The target is a ribosomal protein eL8/eL30/eS12/Gadd45 domain-containing protein from Lactobacillaceae.

Target sequence: MKAQQQILQLLGIARRADKIVSGEAQVIRQLPQRKLKLVFLATDATPTAAKKINDKCQFYQVIVDQSFKRNELSQAIGMARSVVALTDEGFTRKILSLLKNNQENRSTRENGE

Starting nanobody, numbered straight along the chain: QVQLVESGGGLVQAGGSLRLSCTASGRTISDFTMAWFRQAPGKERDRVSAIDPSGDDTWYHDSVKGRFTISRDNAKNTVYLQMNSLKPEDTAVYYCAAIRLTSGKISRLIFYWGQGTQVTVSS

Here is the predicted structure of the unmutated complex.
Amino acid sequence: MKAQQQILQLLGIARRADKIVSGEAQVIRQLPQRKLKLVFLATDATPTAAKKINDKCQFYQVIVDQSFKRNELSQAIGMARSVVALTDEGFTRKILSLLKNNQENRSTRENGE
Amino acid sequence: QVQLVESGGGLVQAGGSLRLSCTASGRTISDFTMAWFRQAPGKERDRVSAIDPSGDDTWYHDSVKGRFTISRDNAKNTVYLQMNSLKPEDTAVYYCAAIRLTSGKISRLIFYWGQGTQVTVSS
Repeated sequence: MKAQQQILQLLGIARRADKIVSGEAQVIRQLPQRKLKLVFLATDATPTAAKKINDKCQFYQVIVDQSFKRNELSQAIGMARSVVALTDEGFTRKILSLLKNNQENRSTRENGE
Repeated sequence: QVQLVESGGGLVQAGGSLRLSCTASGRTISDFTMAWFRQAPGKERDRVSAIDPSGDDTWYHDSVKGRFTISRDNAKNTVYLQMNSLKPEDTAVYYCAAIRLTSGKISRLIFYWGQGTQVTVSS
């Protein structure tokens, strides 16, 4: 199973385990609570939505992944969404491990270089 | 790429006020989260305040809330820290930071730092 398909499968499991927050408004509302561990932003989100999510994640220091289109995220969680966030460290660690084959070696969880 | 220069530090009596400025060059700060950090002797660098790119969200450390105000003027490429009701425990080197998420599949935070400005609050 390709890493991207495994990530989408894990998102579906995380949703059923009540370990996600989805939707632009809900993700923005919950970022100040510091419980969101990783945000997925659809590659085909509108420029306005993408800027708003990226600016807020930048401010609250939450990692953003843009590997999936809206239809892929929506199918994975069973809801029409351009933005999905994980609240669970376990799912986040597993998914970041799967992303490492396509990413830099450095961790992005620490503040900068 | 982006260079930050702080100014406005100095010696002030307790209860006094100072306004710090941080002017950026090389790039505009319009897409950056801007922040102030401080480092007292023998202590680690701590976050004091932050402001998002639009200026709509601000954050303050509990020890300065109600006394300090962060603001930005993107047209002047400058961020400010108004410090009122200063206390001796506010004595530190104050650093301006610019914070950006990288673009790409998975983001990471990049910090750019100024060289700092000394603030000394005497009793």

All structures and binding outcomes here are computed, not measured.

## Trial 1: Positions 57 and 104

The binder bearing aspartate 57 to glutamine and glycine 104 to tyrosine is predicted to stick far worse than the starting design, which remains the current lead. In the binder's CDR2 loop, Asp57 forms a salt bridge with target Lys56, whereas neutral Gln57 offers hydrogen bonds to target Lys56 and Tyr60. Tyr104, in CDR3, finds no lasting partner. The binder also shifts, breaking the salt bridges of its Asp31 and Asp52. Lost charge pairing is a plausible cause, though either mutation could be responsible.

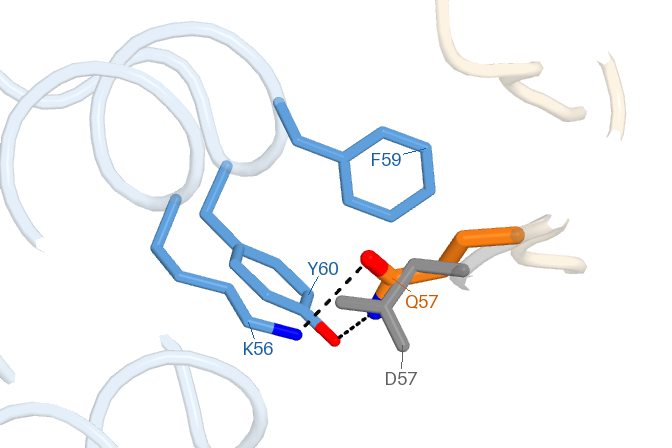
Aspartate 57 to glutamine, with the old side chain gray, the new one orange, and target Lys56, Phe59 and Tyr60 blue. In every panel, a dashed line is a polar contact in that particular model; only those that persist from model to model count as bonds in the text.

## Trial 2: Positions 109 and 111

Swap in leucine 109 to histidine and phenylalanine 111 to histidine, and the nanobody ends up a stronger predicted binder. In CDR3, Leu109 simply rests against target Gln61. His109 keeps that contact, adds target Gln58 and Val62, and hydrogen-bonds to the backbone of target Cys57 and Gln58. His111 makes no stable contact, so His109 looks the likelier contributor, although neither is tested alone. Both carry forward.

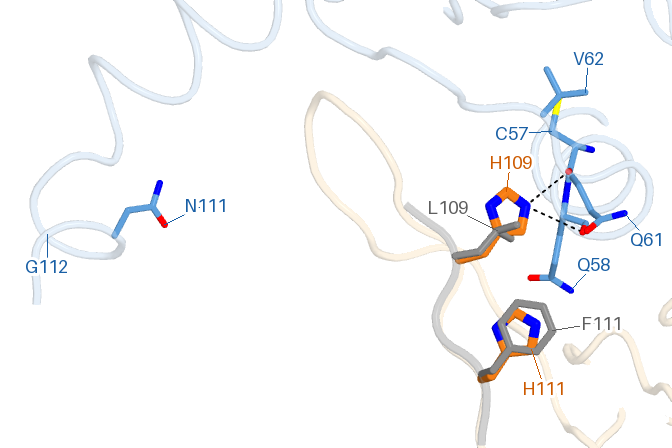
Leucine 109 and phenylalanine 111 to histidine, with target Cys57, Gln58, Gln61 and Val62.

## Trial 3: Positions 50 and 53

With alanine 50 to threonine and proline 53 to asparagine, modelled binding holds steady versus the current lead. In CDR2, Thr50 settles against target Phe59, while Asn53 replaces proline's packing against target Asp55 with a hydrogen bond. These contacts bring no clear net benefit, and neither mutation is kept.

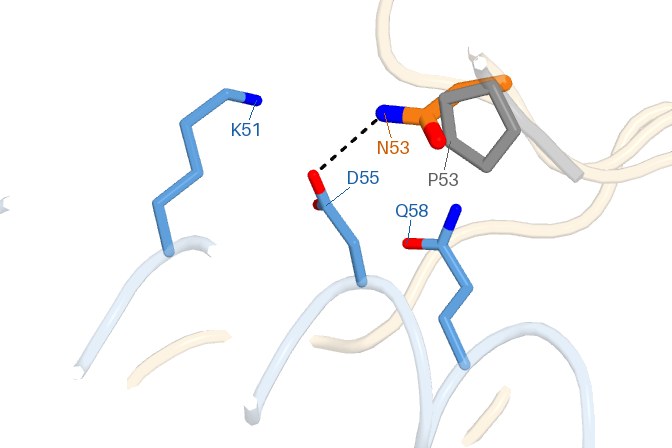
Proline 53 to asparagine, with target Lys51, Asp55 and Gln58.

## Trial 4: Position 51

The prediction for isoleucine 51 to leucine is a large setback. Either side chain only grazes target Phe59, yet binder Asp31 loses its salt bridge to target Lys51 and its backbone hydrogen bond to target Gln58. Ile51 may support the shape of the binding loops, and it stays.

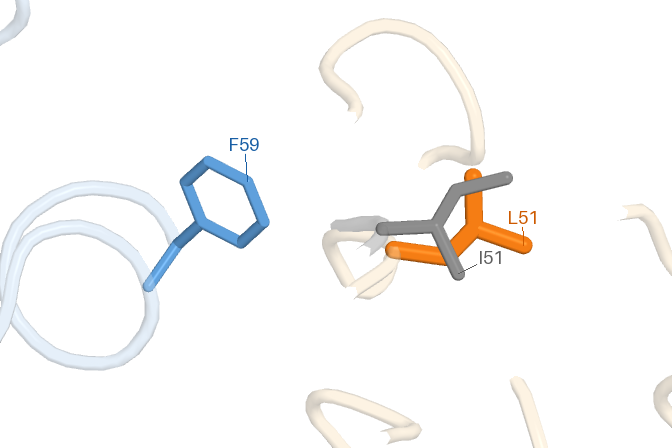
Isoleucine 51 to leucine, with target Phe59.

## Trial 5: Position 101

Carrying leucine 101 to phenylalanine, the binder is expected to hold the target far less well than the current lead. Leu101, in CDR3, nestles against Asn54, Cys57 and Gln58 on a target helix. The mutant has no reliable modelled placement, so a ring too bulky for this spot is only a guess. Leucine stays.

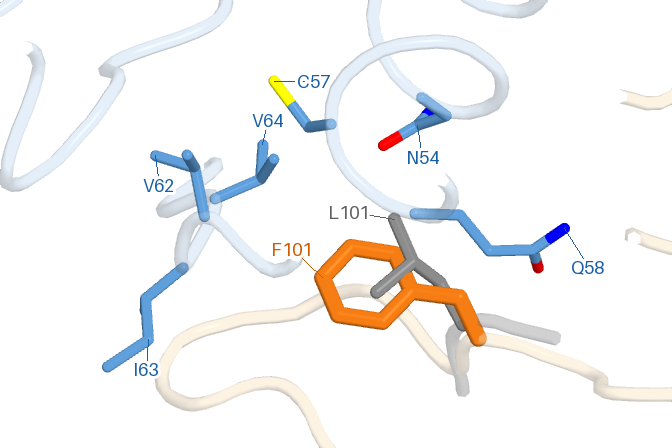
Leucine 101 to phenylalanine, with target Asn54, Cys57 and Gln58.

## Trial 6: Positions 52, 99 and 107

Change aspartate 52 to glutamate, isoleucine 99 to glutamine and serine 107 to asparagine, and predicted binding ends up much weaker. In the current lead, Asp52 pairs with target Lys56, Ile99's backbone bonds to target Gln58, and Ser107 bonds backbone to backbone with target Val64. The mutant complex is too uncertain to show which contact suffers, and all three mutations are dropped.

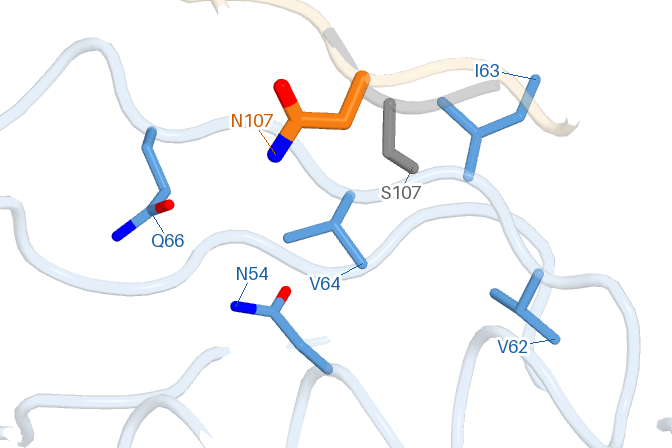
Serine 107 to asparagine, with target Asn54, Val64 and Gln66.

## Trial 7: Position 106

With isoleucine 106 to phenylalanine, computed binding deteriorates versus the current lead. Ile106, in CDR3, lies against Leu99, Lys100 and Gln103 on a target helix. The ring keeps Leu99 but trades the others for target Ile63 and Leu96. Those greasy neighbors should suit phenylalanine, so its rigid shape may be the problem. The mutation is discarded.

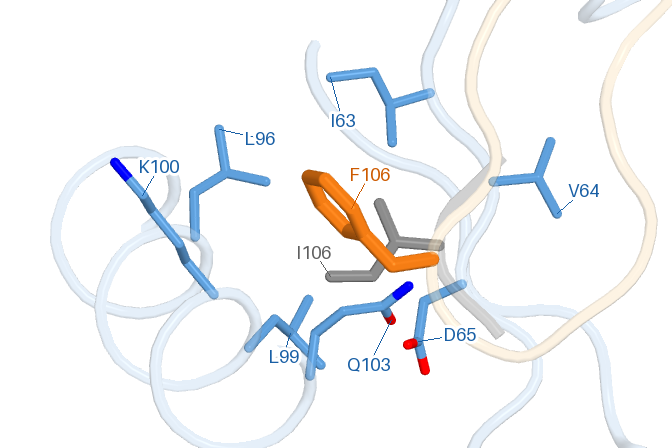
Isoleucine 106 to phenylalanine, with target Ile63, Leu96, Leu99, Lys100 and Gln103.

## Trial 8: Position 51

For isoleucine 51 to serine, the computed verdict is a major setback. Ser51 still only brushes target Phe59, and binder Asp31 again loses its links to target Lys51 and Gln58. Both a small polar residue and a greasy isomer fare badly here, suggesting that isoleucine's particular shape matters. The current lead stands.

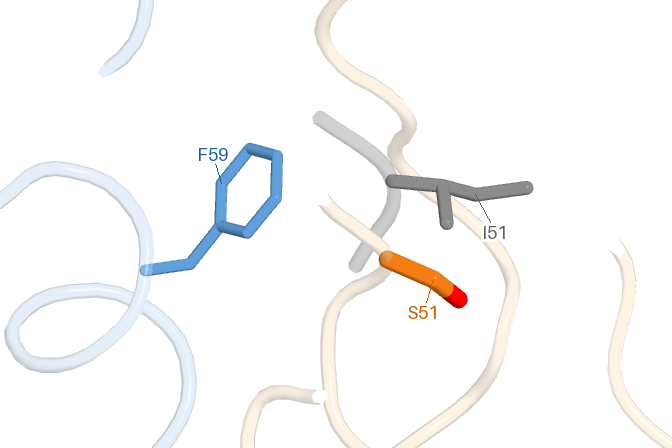
Isoleucine 51 to serine, with target Phe59.

## Trial 9: Position 59

The binder with tryptophan 59 to glutamate is predicted to stick about as well as the current lead. Trp59, in CDR2, skims target Arg34 and Phe59, while Glu59 forms a salt bridge with that arginine. The cost of pulling charges away from water may cancel the gain. Tryptophan is retained.

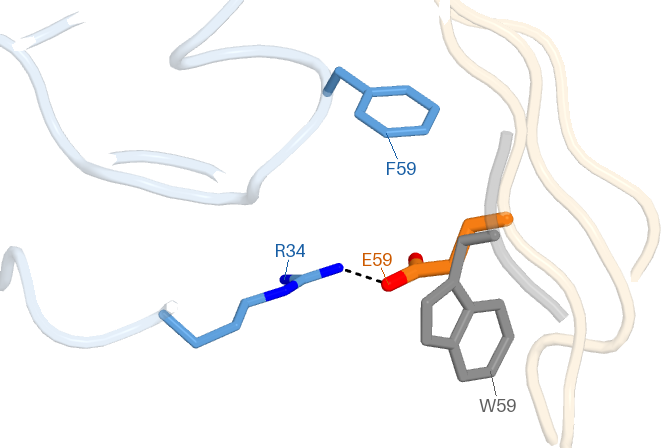
Tryptophan 59 to glutamate, with target Arg34 and Phe59.

## Trial 10: Position 107

Switch serine 107 to tyrosine and the result is a far weaker binder in the prediction. Ser107 sits close against target Val64, hydrogen-bonding to its backbone through both main chain and side chain. A broad ring might disrupt that pairing, but there is no trustworthy mutant structure to confirm it. Tyrosine is not kept.

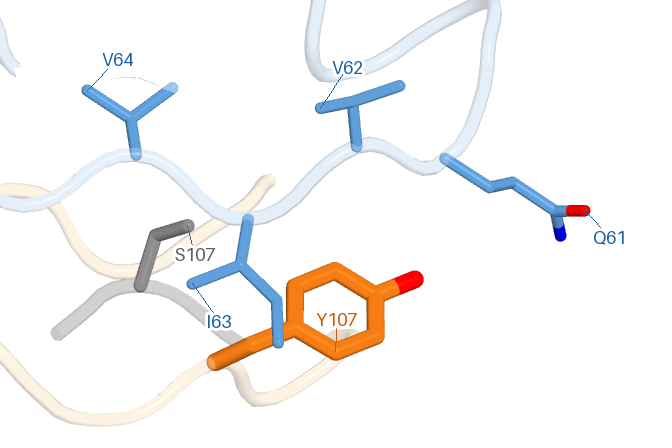
Serine 107 to tyrosine, with target Gln61, Val62, Ile63 and Val64.

## Trial 11: Positions 32, 99 and 107

Together, phenylalanine 32 to leucine, isoleucine 99 to glutamate and serine 107 to tyrosine amount to a large predicted setback. In the current lead, CDR1's Phe32 lightly touches target Gln58, which also bonds to binder Ile99's backbone. The mutant cannot be placed with confidence. Tyr107 is damaging alone, so this says little about its companions, and none is adopted.

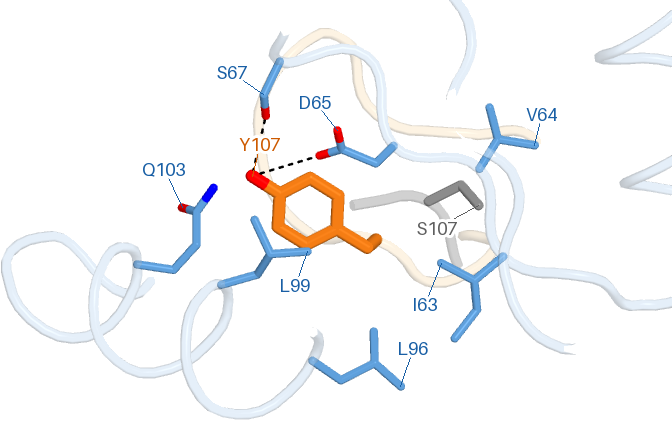
Serine 107 to tyrosine, with target Ile63, Val64, Asp65 and Leu99.

## Trial 12: Position 107

The binder bearing serine 107 to lysine is predicted to grip better than the current lead. Lys107 preserves the backbone pairing with target Val64 and extends to target Gln66, while binder Arg108 gains contact with target Ile63. Binder Asp52 loses its salt bridge, but binder Lys105 no longer sits near the like charge of target Arg106. A slender, flexible chain may fit where tyrosine's ring cannot. Lys107 joins the current lead.

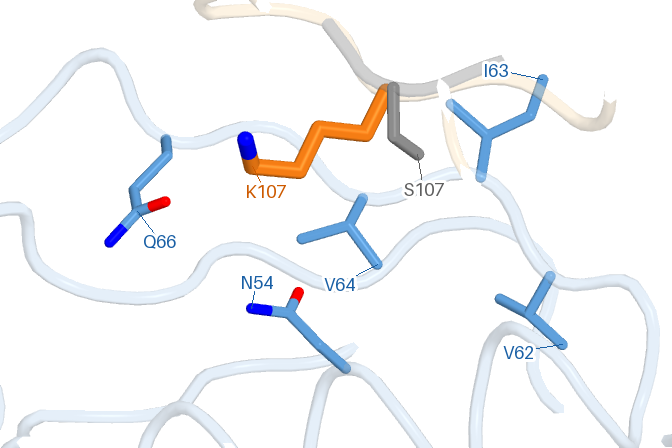
Serine 107 to lysine, with target Ile63, Val64 and Gln66.

## Trial 13: Positions 33, 101 and 105

With threonine 33 to alanine, leucine 101 to glutamine and lysine 105 to glutamine, modelled binding falls sharply. Ala33, in CDR1, gives up threonine's hydrogen bond to target Gln58 and its packing against target Phe59. Gln101 bonds to the backbone of target Asn54 but loses the backbone bond to Gln58, while Gln105 keeps its backbone pairing with target Gln66. A looser hold around Gln58 may explain the drop, though no single mutation can be blamed. None carries forward.

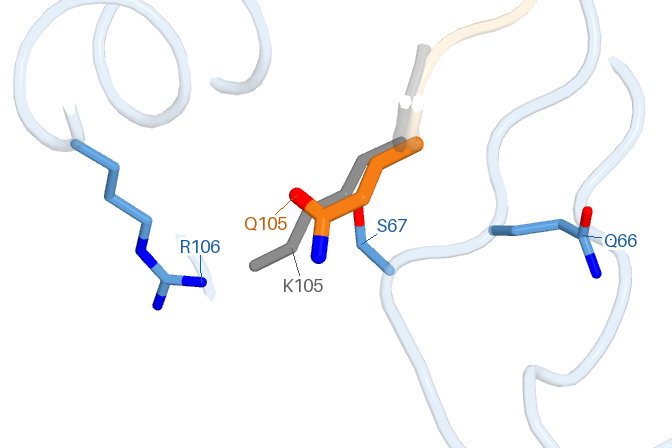
Lysine 105 to glutamine, with target Gln66, Ser67 and Arg106.

## Trial 14: Positions 53, 105 and 109

Introduce proline 53 to glutamine, lysine 105 to arginine and histidine 109 to proline, and expected binding ends up much like the current lead's. Gln53 hydrogen-bonds to target Asp55, and Arg105 leans on target Arg106 despite their shared charge. Pro109 loses histidine's hydrogen bonds but lies along target Gln61, Val62 and Ile63. The binder shifts, and gains and losses appear to balance. The current lead is unchanged.

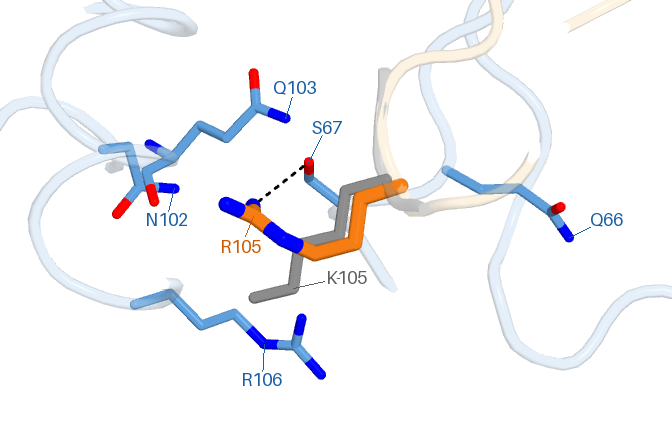
Lysine 105 to arginine, with target Gln66, Ser67 and Arg106.

## Trial 15: Positions 53, 106 and 108

With proline 53 to arginine, isoleucine 106 to leucine and arginine 108 to glutamate, predicted binding improves over the current lead. Pro53 has little contact at this stage, whereas Arg53 forms a salt bridge with target Asp55, despite positive target Lys51 nearby. Where Ile106 meets target Leu99, Leu106 also reaches target Ile63, Asp65 and Lys100. Glu108 keeps arginine's contact with Ile63, and its reversed charge pairs with Lys100. Charge matching and closer packing may both contribute, and all three mutations are kept.

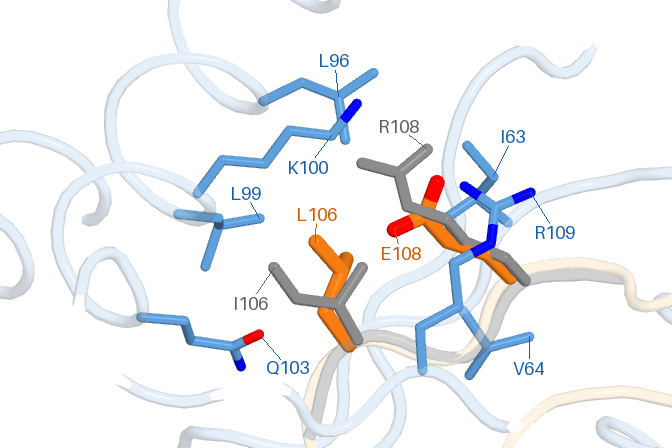
Isoleucine 106 to leucine and arginine 108 to glutamate, with target Ile63, Leu99 and Lys100.

## Trial 16: Position 103

Serine 103 to tyrosine comes out as a neutral change in computed binding. Ser103, in CDR3, only grazes target Thr108 and Glu110, and the larger ring finds no steady partner. Serine stays.

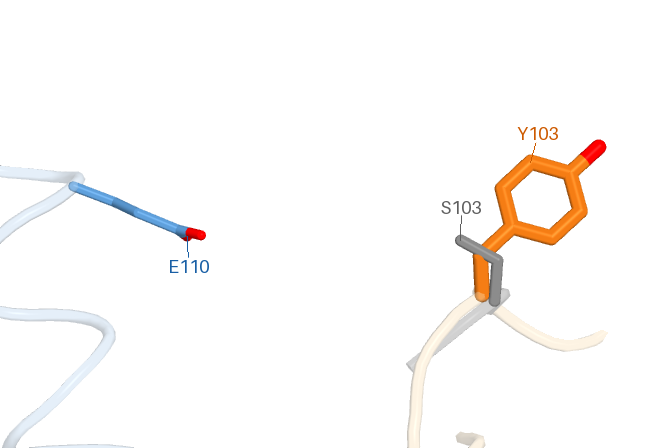
Serine 103 to tyrosine, with target Glu110.

## What this target wants

The best design comes from trial 15 and carries Arg53, Leu106, Lys107, Glu108, His109 and His111. It is predicted to bind far better than the starting nanobody, with a confidently modelled interface.

Final sequence: QVQLVESGGGLVQAGGSLRLSCTASGRTISDFTMAWFRQAPGKERDRVSAIDRSGDDTWYHDSVKGRFTISRDNAKNTVYLQMNSLKPEDTAVYYCAAIRLTSGKLKEHIHYWGQGTQVTVSS

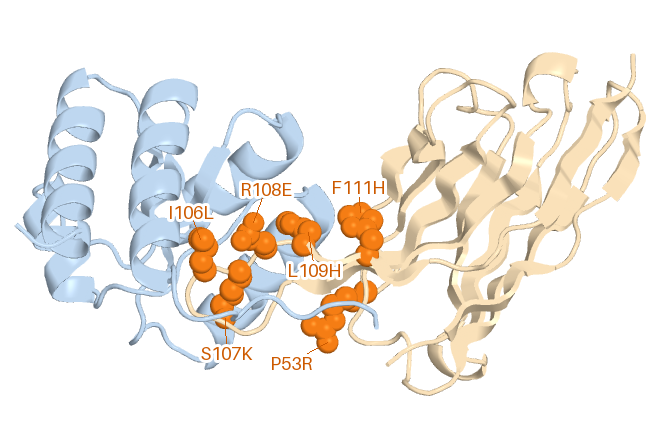
The final complex, with the target pale blue, the binder pale orange and side chains that differ from the start as orange spheres.

The predictions favor a binder that surrounds target Gln58, using Thr33, Leu101, His109 and the backbones of Asp31 and Ile99. They also favor CDR3 pairing backbone to backbone with target Val64 and Gln66, through binder positions 107 and 105. Flexible lysine is the best residue tried at 107, and an aliphatic side chain at 106 suits the patch around target Ile63 and Leu99.

The favored design also matches charges: binder Asp57 with target Lys56, binder Arg53 with target Asp55, and binder Glu108 with target Lys100, though none of these pairs is tested alone. A new salt bridge is no guarantee of stronger predicted binding, as binder Glu59 shows.

The predictions argue against phenylalanine at binder positions 101 and 106, tyrosine at 107, and replacing Ile51, which seems to matter despite hardly meeting the target.